# Substitutions in a minibinder for an Agrilus odorant-binding protein

A tyrosine stood out on the N-terminal helix of the target, general odorant-binding protein 83a from Agrilus, offering both an aromatic face and a hydrogen-bonding partner. The starting binder had 76 residues and two helices. All structures here were computed, so every effect on binding is a prediction.

Target sequence: MTTVTYFVAAVLLFCYYTNTNALLENYPPPEVLEYLKPYHTICTEKIGVSDDEVKNYKIEDNSEKMMCYMRCLGLESKWLTPDNKLQIDYIMETRLDSIADLVKNIVDNCKDVPDGTHECEKAYNLHKCAAKIEPERWFLP

Starting binder: SLYQRMARYARQLEGAALMKEILTEAFRLFVEEILREGGSEEGMREIEAAARLHRAMMDTLDEMMESTLERMRRDA

Predicted complex (target, then binder):
């Protein structure tokens, strides 16, 4: 490979690298945050979770409170039924275009997580799976 | 999560540093080859253009690294 070819290849890699990093820096998209805000507001009040507890949440925290916060988000958005069934067709219909690939990847890989024993545990298992499948893009709204 | 953000910041810093090394080595080899070929007038113009591009890319990566460091300090 000639030195000119090496230099051109290095410049192309730079362009790819900077573009990729710019996309990640602007995540989550503002419209996703606006879409999720009503559910955040309702569920922090209903469950008794502070905004700081959500912001600083670590997926290893499997406390009943946090699991039930996640279930509340699912119920309020109608992505989850009261009997803990994922409403997959509804999820695919209502997902925002800007994260459509993210949502599909999570559904495809996480739809079969265990129900668990606690009524809120399936919601936690869904979020835990999502965090594993999409470690860079998953967040707790 | 905080863990995920800090891990991402670390990867961004490492990637930017590596990219600077790659671009600088590629630029040095490009300059050396043109000079080895006798440094024609056209070759010297190519070196000047490449130098301007290299400087712009280094500045961009430095800005990205500084922005990442600022976010790390804010979030720590």

All substitutions were in the binder, each variant being built on and compared with the best design so far.

## Variant 1

M to Q at position 64 came with R to K at position 71. M64 had packed on target Y17, T18 and N21, and R71 had formed a salt bridge with target E25. The variant ranked about the same and was set aside. Glutamine only grazed methionine's partners, while lysine preserved the charge pair.

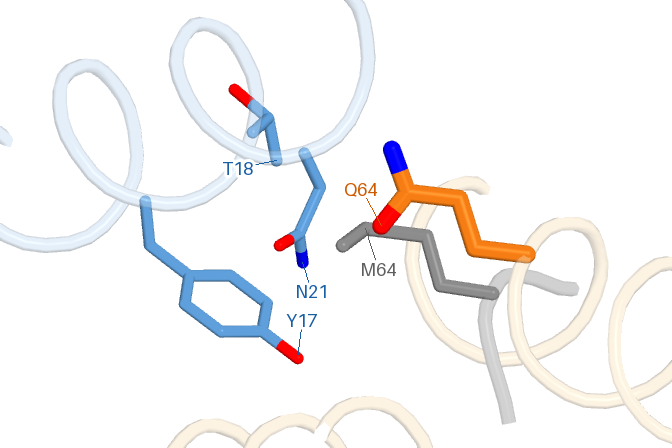
M to Q at position 64 beside target Y17, T18 and N21, with the old side chain gray, the new one orange and the target blue. In every panel, a dashed line is a polar contact in that particular model; only those that persist from model to model count as bonds in the text.

## Variant 2

L to H at position 2 replaced a leucine with no steady target contact. The ranking hardly moved, so leucine stayed. Histidine packed on target K55 and formed a backbone hydrogen bond with it, to no evident benefit.

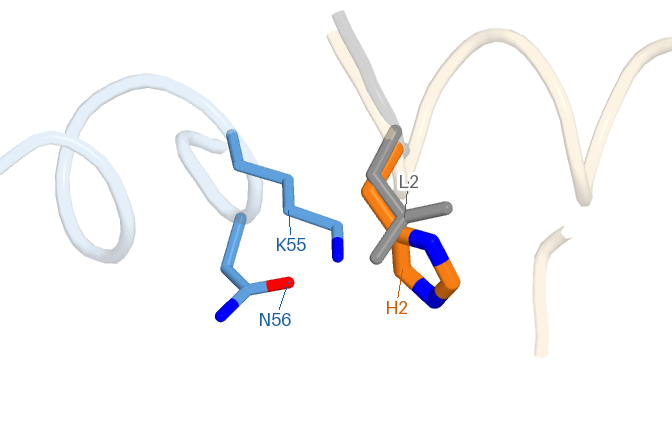
L to H at position 2 near target K55 and N56, with the old binder laid onto the new pose.

## Variant 3

A to K at position 16 accompanied F to W at position 27. A16 had a backbone hydrogen bond to target Y17, and F27 packed on target F7. The pair ranked level and was not kept. Both contacts survived, and lysine added packing on target Y17 and a salt bridge to target E25. Contacts lost by binder Q12 and M64 may have offset these gains.

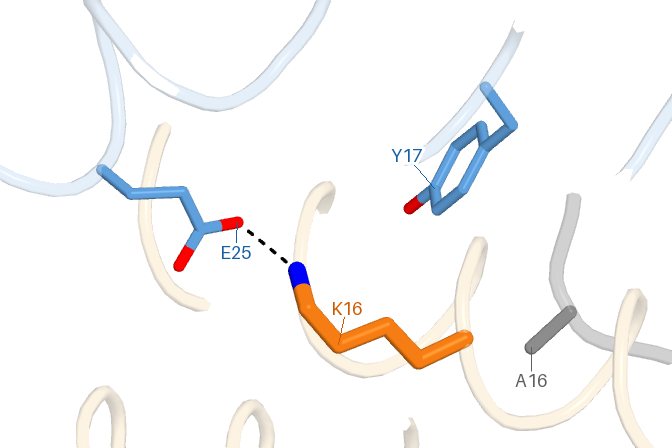
A to K at position 16 with target Y17 and E25.

## Variant 4

Q to F at position 4 and L to F at position 23 replaced residues resting on target W138 and on target A10 and F14, respectively. This variant ranked worse and could not be placed reliably. Either ring may have been too bulky.

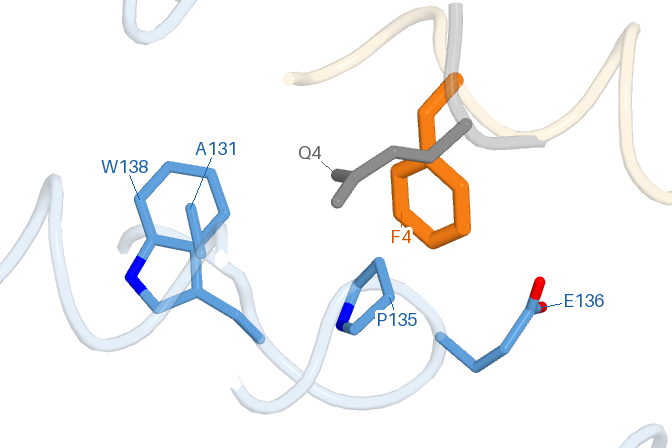
Q to F at position 4 near target P135, E136 and W138, with the variant laid onto the earlier pose.

## Variant 5

A to W at position 16 was paired with M to L at position 57. The alanine's backbone had bonded to target Y17, and the methionine had covered target V11 and F14. The design ranked worse, with no trustworthy pose. Crowding by tryptophan or leucine's shorter reach could have been responsible.

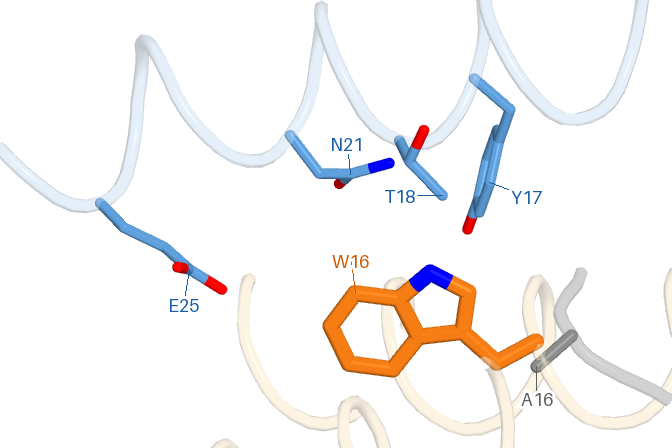
A to W at position 16 near target Y17, T18, N21 and E25.

## Variant 6

F to Y at position 27 added a hydroxyl to a ring packed on target F7. The ranking was essentially unchanged, and phenylalanine stayed. Tyrosine only brushed target F7, suggesting that this contact mattered little.

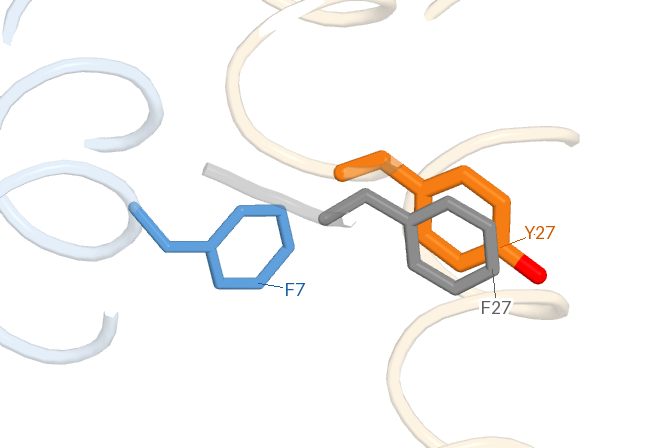
F to Y at position 27 beside target F7.

## Variant 7

S to L at position 1 came with A to G at position 16. S1 had grazed target Y57, and A16 had its backbone bond to target Y17. The variant ranked better, and both substitutions were carried forward.

Leucine packed on target P28 and F139 and made a backbone hydrogen bond with target K55, while glycine kept the Y17 bond. Binder L2, Y3 and R8 gained packing on target K55, N56 and L24, respectively, though binder R71 lost its packing on target E25. A nonpolar anchor plausibly settled the N-terminus, but glycine's share could not be separated.

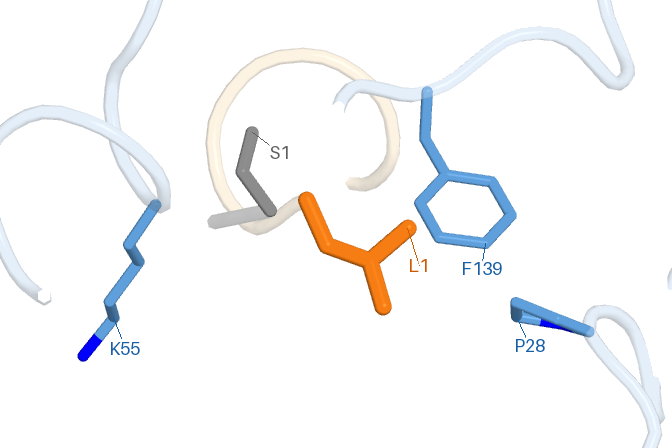
S to L at position 1 among target P28, K55 and F139, with the old binder laid onto the new pose.

## Variant 8

R to M at position 11 was combined with I to N at position 22. R11 had bonded to the backbone of target P135 and paired with target E136, while I22 lightly touched target Y6, A10 and L13. The result ranked worse and had no dependable pose. Losing the charge pair could have hurt, as could placing an amide beside a nonpolar surface.

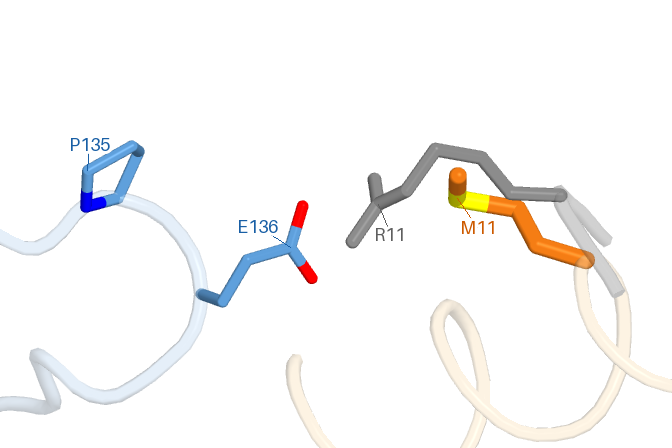
R to M at position 11 near target P135 and E136.

## Variant 9

L to H at position 2 was tried again, now that L2 packed on target K55 and shared a backbone bond with it. This time it ranked better and was kept. Histidine made the same contacts, leaving the gain unexplained. Its value apparently depended on the substitutions from variant 7.

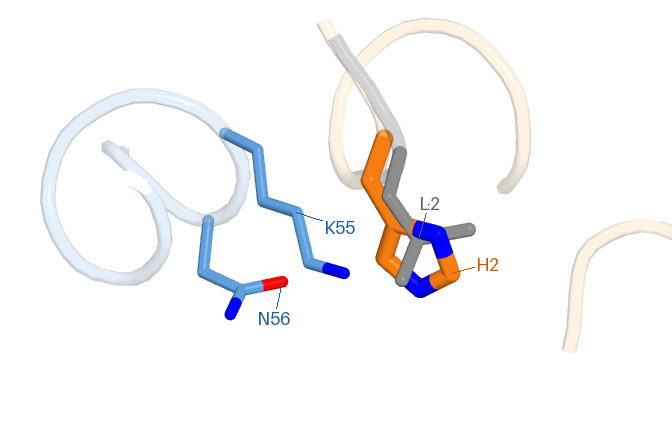
L to H at position 2 beside target K55 and N56.

## Variant 10

L to M at position 1 accompanied Q to N at position 12. L1 had sat on target P28 and F139, and Q12 had hydrogen-bonded to target Y17 and N21, also packing on the latter. The variant ranked far worse.

Methionine retained leucine's contacts, and asparagine kept the bonds but lost the packing. Binder Q4 lost its bond to the backbone of target Y57, and binder R8 left target L24. The shorter amide may have loosened the fit, though these changes hardly explained so large a drop.

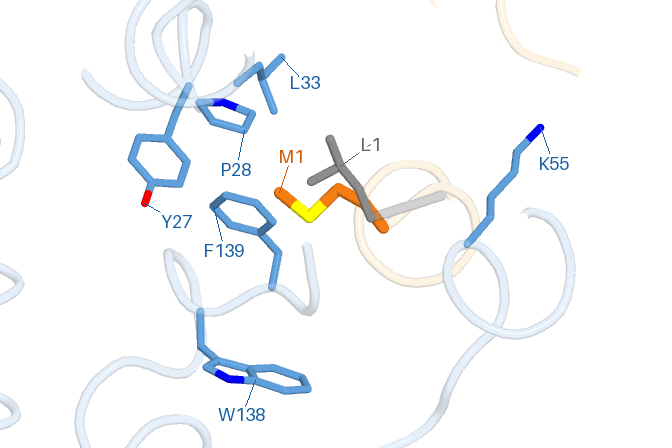
L to M at position 1 among target P28, K55, W138 and F139.

## Variant 11

L to N at position 1 and M to Q at position 64 replaced residues packed on target P28 and F139 and on target T18 and N21, respectively. Together they ranked worse. Asparagine bonded to the backbone of target K55 and Y57, and glutamine to target T18 and N21, but binder Y3, Q4 and Q12 each lost a hydrogen bond. The new polar contacts probably could not replace the lost nonpolar packing.

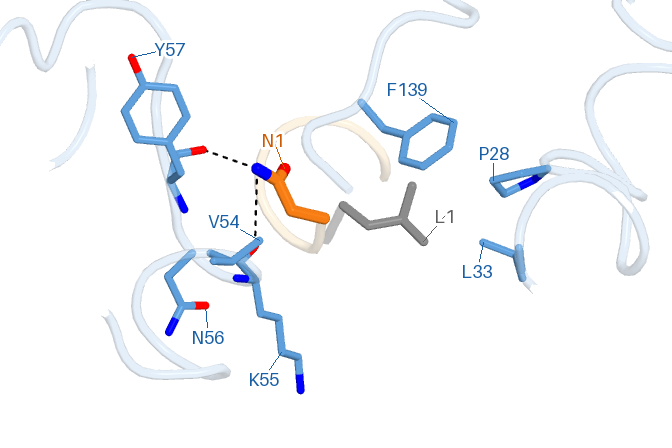
L to N at position 1 near target P28, K55, Y57 and F139.

## Variant 12

Q to N at position 4 came with M to Q at position 64. Q4 had packed on target W138 and bonded to the backbone of target Y57, while M64 lay on target T18 and N21. Again the design ranked worse. Glutamine bonded to both of methionine's partners, but asparagine only skimmed target K55 and K58. Binder L1 shifted from target P28 and F139 to target L33, H40 and P141, suggesting a dislodged N-terminus.

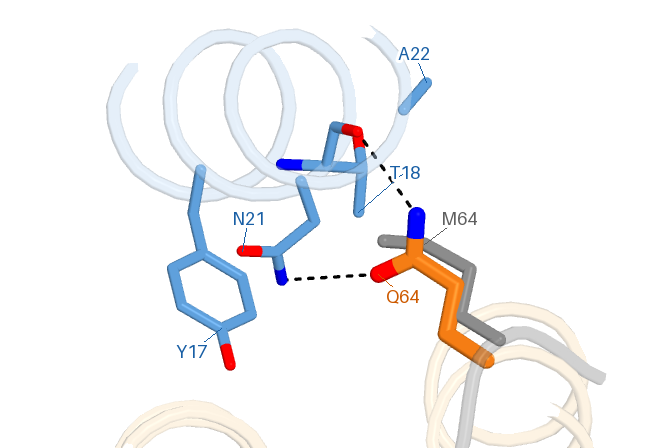
M to Q at position 64 beside target Y17, T18 and N21.

## Variant 13

A to L at position 7 was paired with M to L at position 19. A7 had no steady target contact, and M19 packed on target L13, F14 and Y17. The pair ranked better, and both were retained.

L19 covered the same residues, L7 made no lasting contact, and binder Q4 and G16 each lost a hydrogen bond. The contacts did not explain the gain, though leucine might have fitted the nonpolar patch more snugly or steadied the binder's fold.

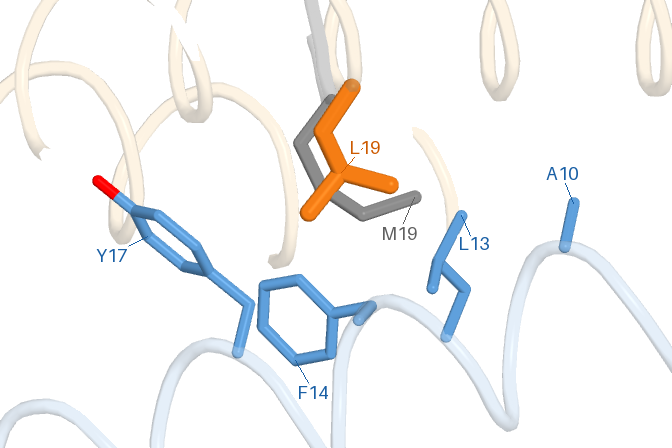
M to L at position 19 against target L13, F14 and Y17.

## Variant 14

L to F at position 23 and A to M at position 50 enlarged residues lying on target A10 and F14 and on target F7, respectively. The variant ranked worse. Both kept their partners, and phenylalanine also reached target V11. Neighboring contacts were reshuffled, with binder F30, E33 and M57 leaving target V4, T3 and V11, respectively. The added bulk probably shifted the helices.

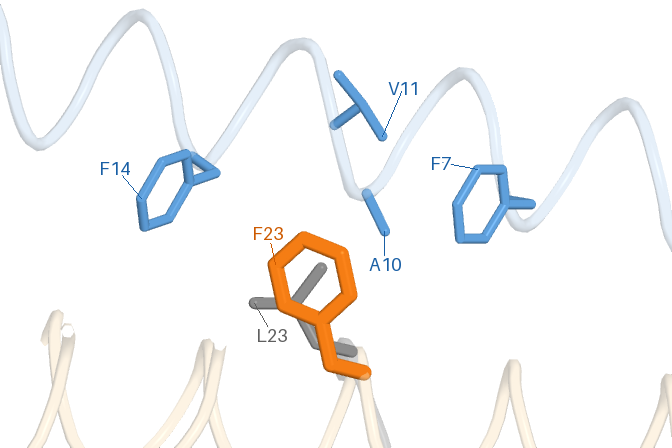
L to F at position 23 against target A10, V11 and F14.

## Variant 15

R to K at position 11 came with R to E at position 55. R11 had engaged target P135 and E136, whereas binder R55 had no steady target contact. This combination ranked worse. Lysine kept the salt bridge but lost the bond to target P135, and glutamate stayed out of contact. Arginine's branched tip may serve both partners better, although the charge reversal could also have mattered.

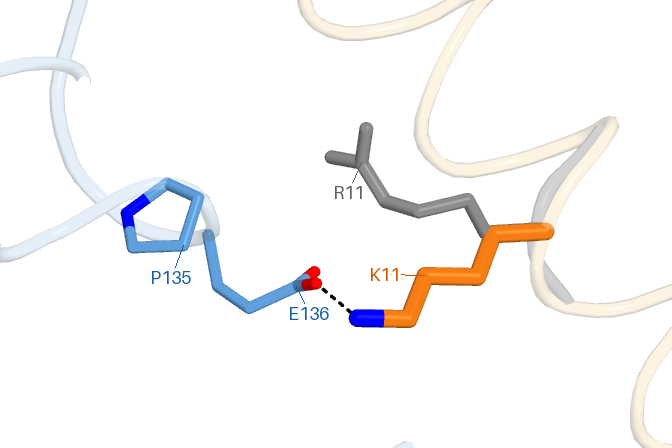
R to K at position 11 with target P135 and E136.

## Variant 16

Q to N at position 4, made alone, shortened a side chain packed on target W138 and F139. It ranked far worse. Asparagine still touched target W138 and bonded to its backbone, but lost target F139. Glutamine's extra methylene probably allowed a better fit along this aromatic loop.

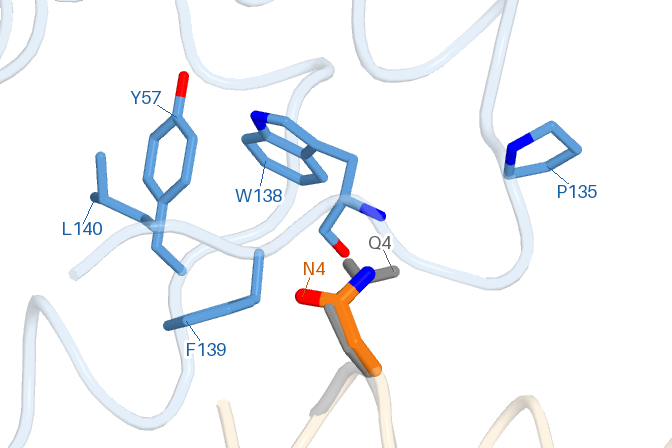
Q to N at position 4 beside target W138 and F139.

## Variant 17

R to N at position 5 accompanied E to L at position 33. R5 had grazed target Y27 and P28, and E33 had packed on target T3. The design ranked worse. Asparagine made no steady contact, and leucine stayed on target T3, while binder F30 and A50 left target V4 and F7. Packing at this end may have loosened, through either substitution.

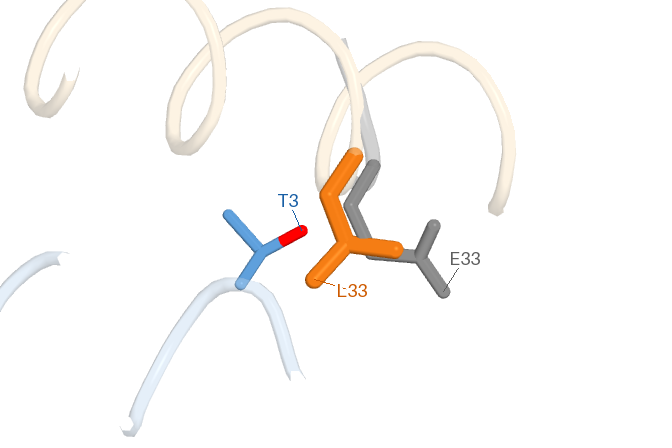
E to L at position 33 beside target T3.

## The best design

Variant 13 was best overall and ranked far better than the start, with a confidently predicted interface. It carried L1, H2, L7, G16 and L19.

Final binder: LHYQRMLRYARQLEGGALLKEILTEAFRLFVEEILREGGSEEGMREIEAAARLHRAMMDTLDEMMESTLERMRRDA

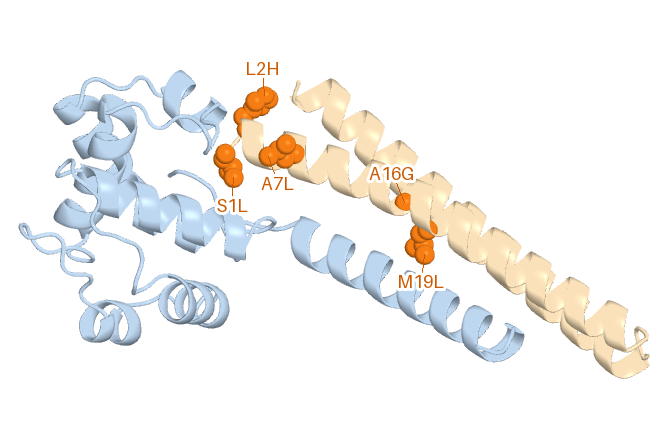
The final complex, with the target pale blue, the binder pale orange and side chains differing from the start as orange spheres.

## What this target wants

The predictions favored nonpolar cover along the target's N-terminal helix. Binder L19, L23, M57, L61 and M64 lay over the stretch from target A10 to N21, and binder A26, A50 and L53 met target F7. At the target's loops, they favored leucine at position 1 against P28 and F139, followed by histidine against K55, with the first three binder residues bonding to the K55 backbone.

Among polar residues, the clearest preference was glutamine at position 4, against target W138 and F139. Paired substitutions also pointed toward arginine at position 11 for target P135 and E136, and glutamine at position 12 for target Y17 and N21.

The predictions argued against shortening these polar side chains and, less certainly, against a polar residue at position 1, tryptophan at 16 or extra bulk at 23 and 50. New hydrogen bonds or salt bridges offered no predicted advantage when they came at the expense of existing packing.